# Side-chain requirements of a nanobody interface with a cupredoxin domain

The target was a cupredoxin domain-containing protein from Planktotalea arctica.

Target sequence: MFKPVIFSLAAFAASLATSASAAEHEILFVEGGFFPAVTYLAAGDVVTFTNLTDSTVEAEAGDESWQTGQLNVNATYTLTVTAATGLAFAYATDPEKSGALSFDPAPINN

Starting nanobody, numbered sequentially along its chain: DVQLQASGGGSVQAGGSLRLSCVASQNLGDSYPMGWYRQVPGSQRERVALIYRRYILYAGSVEGRFTISRDNAKNSIYLQMNNLKPEDSAVYYCRAWGDGDYWGQGTQVTVSS

Computed backbone of the complex, before any changes:
Amino acid sequence: MFKPVIFSLAAFAASLATSASAAEHEILFVEGGFFPAVTYLAAGDVVTFTNLTDSTVEAEAGDESWQTGQLNVNATYTLTVTAATGLAFAYATDPEKSGALSFDPAPINN
Amino acid sequence: DVQLQASGGGSVQAGGSLRLSCVASQNLGDSYPMGWYRQVPGSQRERVALIYRRYILYAGSVEGRFTISRDNAKNSIYLQMNNLKPEDSAVYYCRAWGDGDYWGQGTQVTVSS
């Protein structure tokens, strides 16, 4: 029971489970593509893209449901994920440099 | 499973310096981005610095004053904080992420004027 949850709260029992640290994801533009290549998340989560390359970049969803726009070096773009958010994406200028969002549970990594 | 242990916080006067350390329980190499985040009570956690291979990024508010570094032989990252200001007071957390998402326990930094 940590608190977790505990308001009462008609509004939201789940608000503690969606704390900023647990529900925020980061994706990096790097030489060669995206890191991580696959980000496991849920609708309602937030993804921040950061351009660590040495040139302007842009990511686009394959179904054209979202795009970052052009991001200068070190710039960021924040995407709020919904059930309609396109999951596959790539560099606008190089579709071979691709990444994915996934609503599947993350693999166990031990 | 990866555990991160942050240390090096403390109290200093404005203009002073502190050095934070974060040690990982396993060798992560340079495959995981790592970083420092800070949080003041009642606010959202803020990314302060990030290091991934040769890539380094700072929040604008700390650029020129803070330096992140990594020593892969010691499974550690560091944050050298110079010319500290009262607005730098916060709990500082280290993070490593990739195929997992790991956070250290916070270490308190308090800068008095």

All structures and outcomes were computational predictions, and none was measured in a laboratory.

## CDR3 at the target's E26 and L28

With W to F at binder position 97 in CDR3, predicted affinity rose. Both rings lay against target E26 and L28, but the binder shifted, bringing its L50 onto L28 as well. The smaller ring may have allowed a closer fit. This variant became the reference, the design on which further swaps were made.

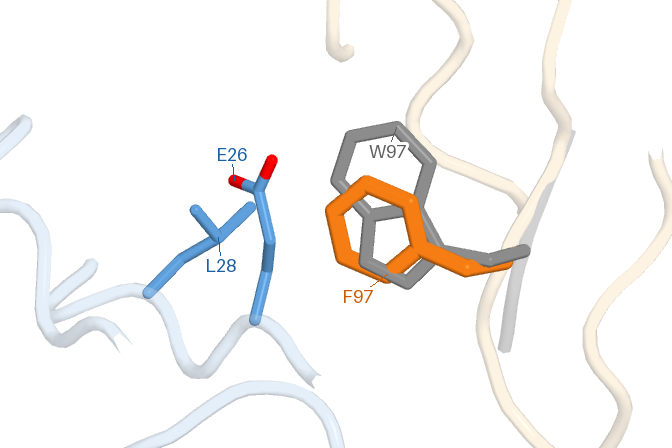
W to F at position 97, with the old side chain gray, the new one orange and target E26 and L28 blue. The close-ups each come from a single predicted structure, whose polar contacts are dashed; some don't hold up in repeat predictions, and the text doesn't count them.

In silico, the affinity of the variant with R to K at position 95 and G to Q at position 100 improved over the reference. K95 kept the salt bridge to target E26 but lacked arginine's hydrogen bond to the E24 backbone, while position 100 remained without stable contact. The binder moved again, settling its Y32 against target F35. Both swaps were retained, their contributions unresolved.

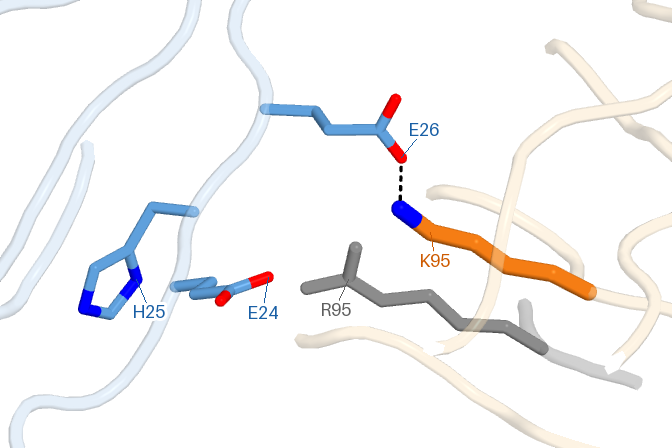
R to K at position 95, beside target E24, H25 and E26.

Between the reference and a variant with F to P at position 97 and G to L at position 98, the better predicted binder was the reference, by far. No reliable binding arrangement emerged. Losing the ring that covered target E26, L28 and F35, or stiffening the loop, could have been responsible.

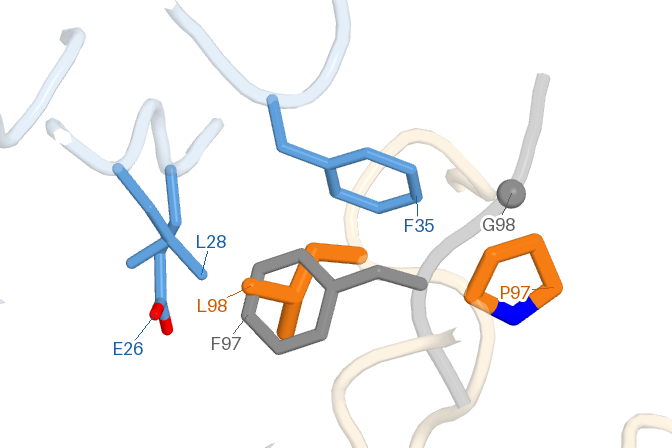
F to P at position 97 and G to L at position 98, with target E26, L28 and F35.

## The loops around the target's F35 and L52

When S to G at position 31, Y to F at position 55 and I to V at position 56 were introduced, predicted recognition deteriorated. Lacking a hydroxyl, F55 in CDR2 lost the hydrogen bond to target E31, along with contact with D54. This seemed the likeliest cause, since binder positions 31 and 56 had only grazed the target.

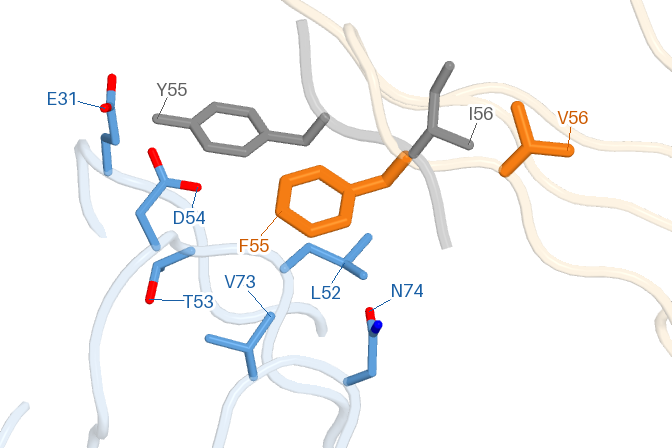
Y to F at position 55 and I to V at position 56, near target E31, L52, T53 and D54.

With K to R at position 95 and G to E at position 98, modelled affinity fell sharply. The complex was too uncertain to assign new contacts. The swaps altered a salt-bridge partner of target E26 and put a charge where glycine had skirted F35 and P36, either of which might have hurt.

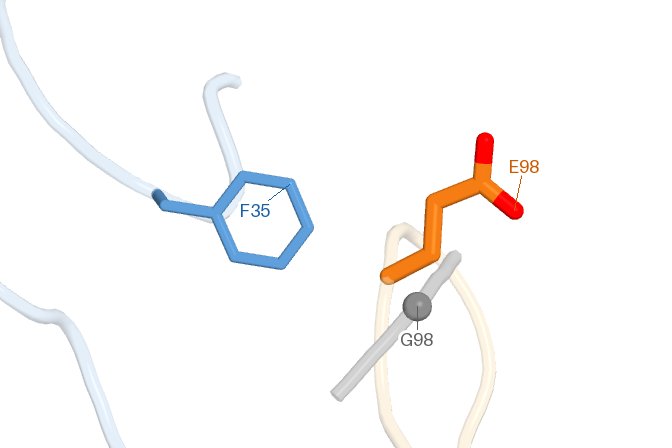
G to E at position 98, with target F35.

For S to V at position 31, Y to F at position 32 and Y to W at position 52, computed affinity declined steeply relative to the reference. The tyrosines had rested on target F35 and V30, respectively. Tryptophan may have been too bulky, but without a dependable structure the cause stayed open.

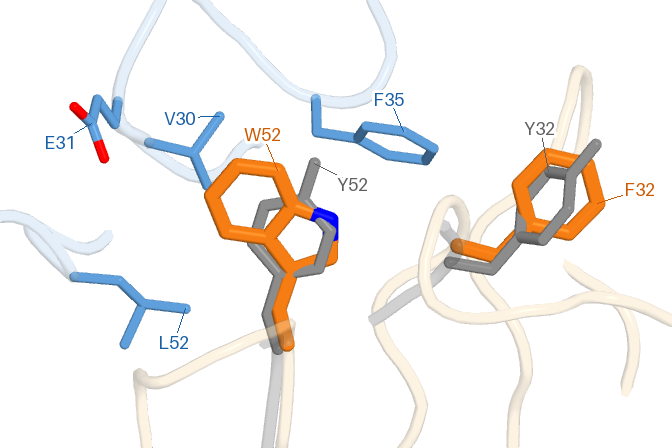
Y to W at position 52 and Y to F at position 32, with target V30, E31, F35 and L52.

Of the reference and a variant with R to M at position 54, L to Q at position 57 and D to V at position 99, the reference was predicted to bind far better. Binder position 54 lost its salt bridge to target E31, and position 57 left target L52. New contacts, from Q57 to the target's N74 backbone and from V99 to its P107, apparently did not compensate.

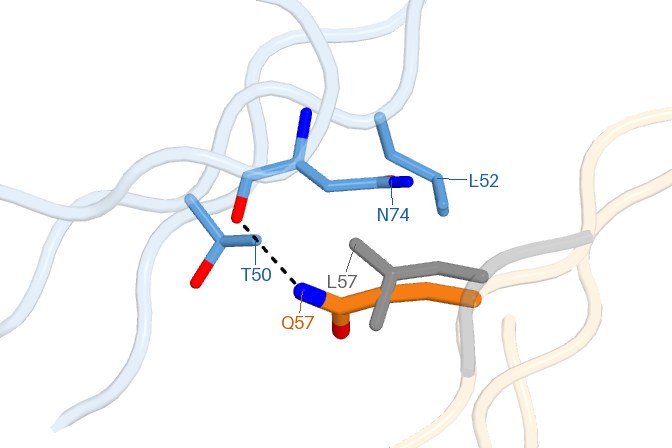
L to Q at position 57, beside target T50, L52 and N74.

Once S to N at position 31 and Y to K at position 55 were made, predicted recognition improved. Binder N31 still only brushed target F35, while K55 stayed against target L52 and hydrogen-bonded to N74 instead of E31. The binder repositioned, losing the K95 salt bridge, but its framework Q44 reached target A22 and E24, and its G98 formed a backbone hydrogen bond with target A37. The benefit may thus have been indirect. Both swaps were carried forward.

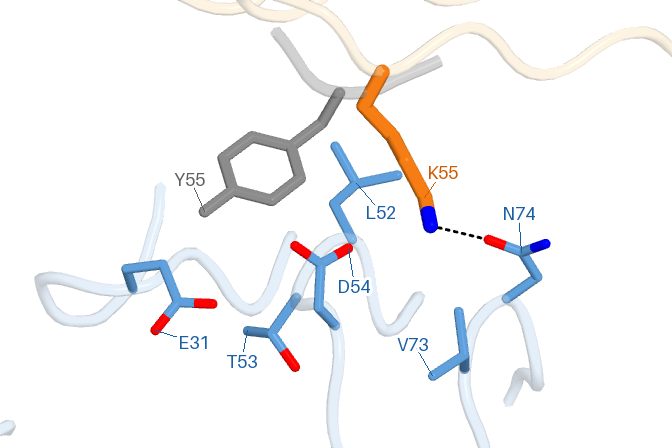
Y to K at position 55, among target E31, L52, D54 and N74.

With L to W at position 57 alone, expected affinity fell. Tryptophan kept leucine's contacts with target L52 and N74, adding T50 and a hydrogen bond to the N74 backbone. However, binder Q44 let go of target A22 and E24, suggesting that the larger ring was accommodated at a cost elsewhere.

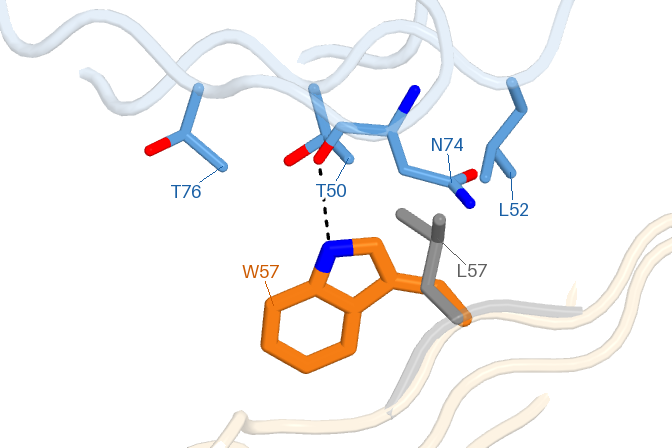
L to W at position 57, near target T50, L52 and N74, with the earlier binder overlaid on the new pose.

## The CDR3 edge and its neighbouring contacts

In silico, affinity with F to M at position 97, G to L at position 98 and Q to Y at position 100 surpassed that of the reference. Flexible M97 reached target E26 in addition to L28 and F35, and L98 preserved the backbone bond to target A37. Y100 lay against target Y40 and P107, surfaces suited to an aromatic ring, where glutamine had touched Y40 and bonded to the P107 backbone. The binder's K95 salt bridge also returned. All three swaps entered the reference together.

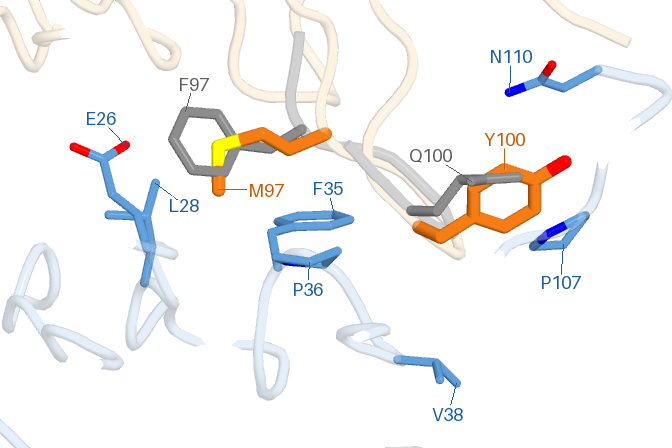
Q to Y at position 100 and F to M at position 97, with target E26, L28, F35 and P107.

Between the reference and the variant with Y to D at position 100, the reference was much the stronger predicted binder. Short, charged aspartate held neither target Y40 nor P107, and binder M97 slipped off target E26. This single swap pointed to the value of the tyrosine's packing.

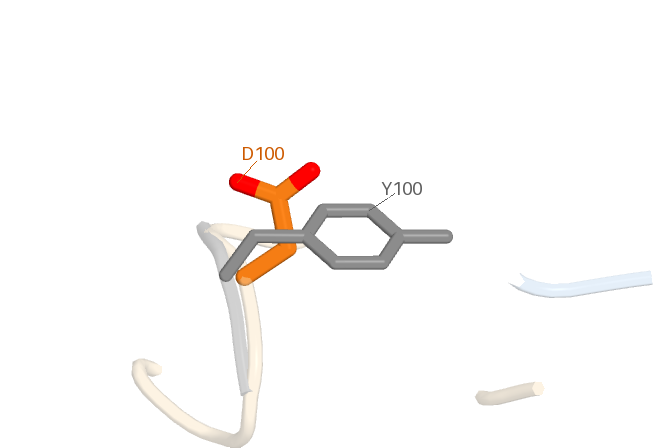
Y to D at position 100, with the earlier binder overlaid on the new pose and no target residue near enough to draw.

When K to Y at position 55 and K to R at position 95 restored the starting residues there, modelled recognition deteriorated greatly. K55 had by now formed a salt bridge with target D54, which tyrosine replaced with packing and a hydrogen bond. R95 still paired with target E26, but binder Y37 and M97 no longer packed against that glutamate, perhaps displaced by the larger arginine.

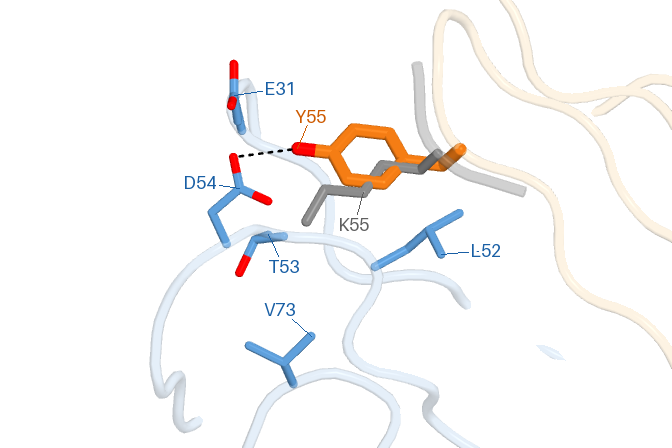
K to Y at position 55, near target L52, T53 and D54.

With L to N at position 98 and Y to P at position 102, predicted affinity dropped steeply. N98 touched target F35 instead of bonding to the A37 backbone, and the binder's K95 salt bridge disappeared. Position 102 had no lasting contact in either form, although proline could have distorted the loop.

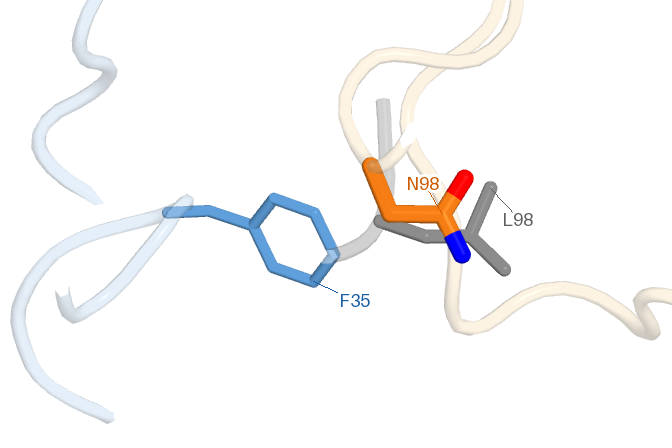
L to N at position 98, beside target F35, with the earlier binder overlaid on the new pose.

Computed affinity for L to R at position 57, Y to K at position 100 and Y to P at position 102 sank far below that of the reference. The binder could not be placed reliably. Charged residues had replaced those covering target L52, Y40 and P107, a plausible penalty that could not be separated from the proline's effect.

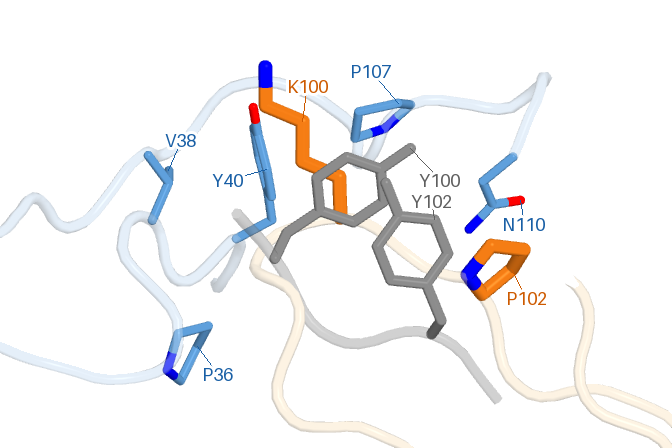
Y to K at position 100 and Y to P at position 102, overlaid on the earlier pose near target V38, Y40 and P107.

## The central patch at the target's L28 and F35

Of the reference and a variant with L to N at position 50, K to H at position 55 and L to M at position 57, the reference was expected to bind better. Binder N50 exchanged nonpolar contact with target L28 for a hydrogen bond to E26. H55 traded the salt bridge with target D54 for contacts with L52, which M57 touched as leucine had. Either exchange could have been unfavorable.

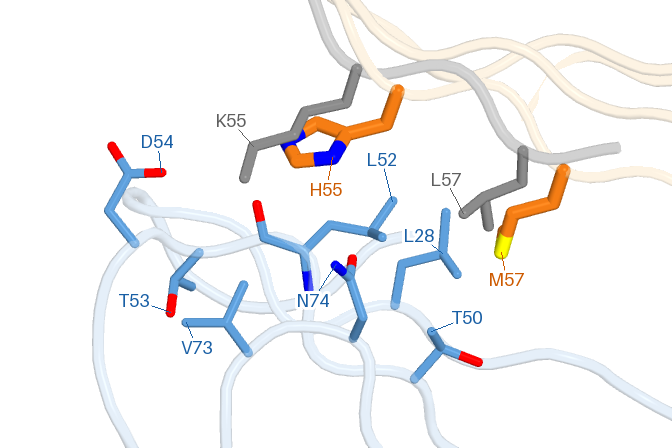
K to H at position 55 and L to M at position 57, with target L28, L52 and D54.

After M to G at position 97, predicted recognition deteriorated severely. Glycine left target E26 and L28 and scarcely reached F35, while binder Y37, Y52 and K95 also lost contacts. The methionine side chain appeared to support the surrounding interface.

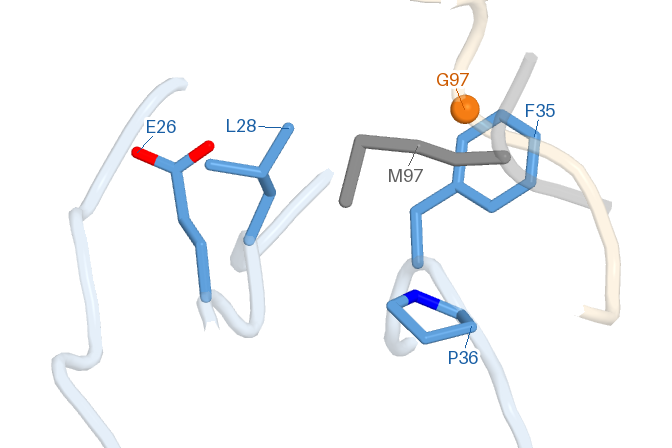
M to G at position 97, facing target E26, L28, F35 and P36.

With L to G at position 98 and D to S at position 99, modelled affinity fell a long way. Their backbone hydrogen bonds to target A37 and V38 vanished. Glycine had bonded to A37 in an earlier reference, so the loss probably reflected the conformation of the whole loop.

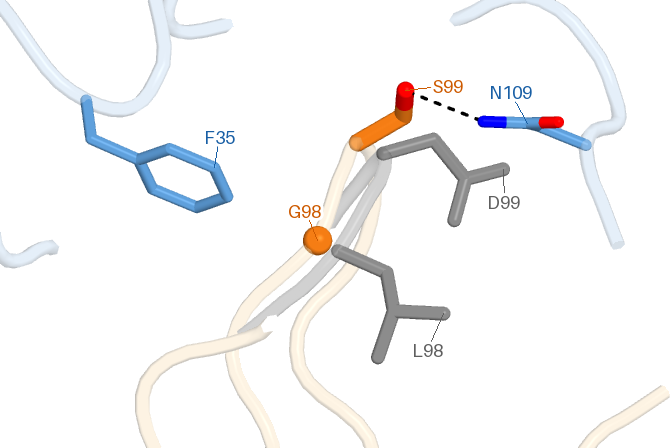
D to S at position 99 and L to G at position 98, near target F35 and N109, with the earlier binder overlaid on the new pose.

In silico, the variant with K to Q at position 55 and M to W at position 97 had lower affinity than the reference. Neutral Q55 contacted target L52 in place of the D54 salt bridge. W97 covered target L28, F35 and P36 and bonded to the E26 backbone, but binder K95 lost its pairing with E26. The missing salt bridges may have outweighed the gains.

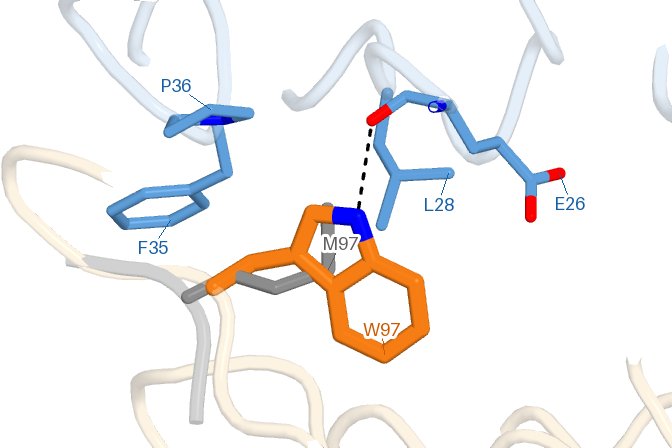
M to W at position 97, against target E26, L28, F35 and P36.

Between the reference and a variant with N to D at position 31, P to G at position 33 and M to I at position 97, predictions strongly favored the reference. Binder P33 and M97 had both covered target L28 and F35, whereas G33 merely grazed F35 and I97 held only target E26. Binder D31 moved against F35, but apparently could not replace that hydrophobic packing.

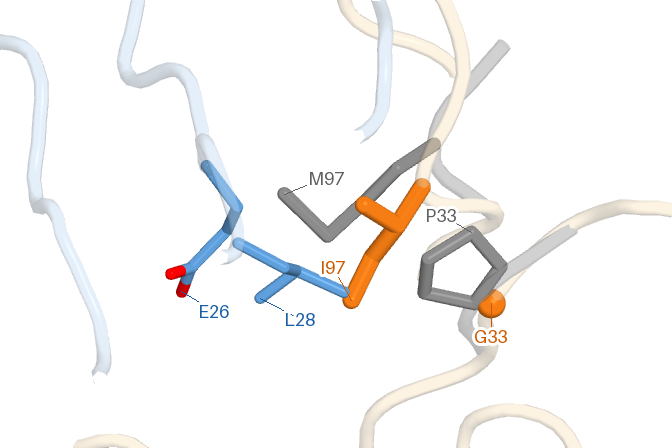
M to I at position 97 and P to G at position 33, near target E26 and L28, with the earlier binder overlaid on the new pose.

## The assembled interface

The best design carried N31, K55, K95, M97, L98 and Y100, and was predicted to bind far better than the starting nanobody, with a confidently modelled interface.

Final sequence: DVQLQASGGGSVQAGGSLRLSCVASQNLGDNYPMGWYRQVPGSQRERVALIYRRKILYAGSVEGRFTISRDNAKNSIYLQMNNLKPEDSAVYYCKAMLDYDYWGQGTQVTVSS

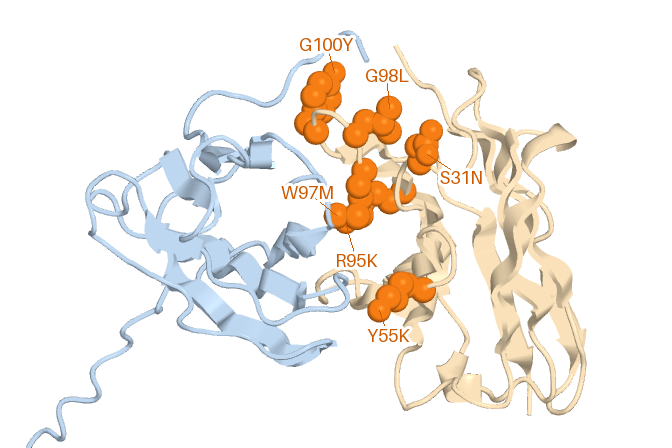
The final complex, with the target pale blue, the binder pale orange and side chains differing from the start as orange spheres.

The predictions favored nonpolar cover for target L28, V30 and F35, supplied by binder Y32, P33, L50, Y52 and M97. Around target E26 they favored a hydrogen bond from binder Y37 and positive charge from R47 and K95. At the margins, binder K55 paired with target D54, Q44 met the target's S21, A22 and E24, and the backbone of L98 and D99 bonded to target A37 and V38.

Single swaps gave the clearest preferences: a medium-sized hydrophobic side chain at binder position 97, tyrosine over aspartate at position 100 against target Y40 and P107, and leucine over tryptophan at position 57 against target L52. Combined swaps argued more tentatively against arginine at 95, proline at 97 or 102, glycine at 33, and removing the positive charges at 54 and 55. An added local contact was no guarantee of better predicted binding, particularly when others were lost across the interface.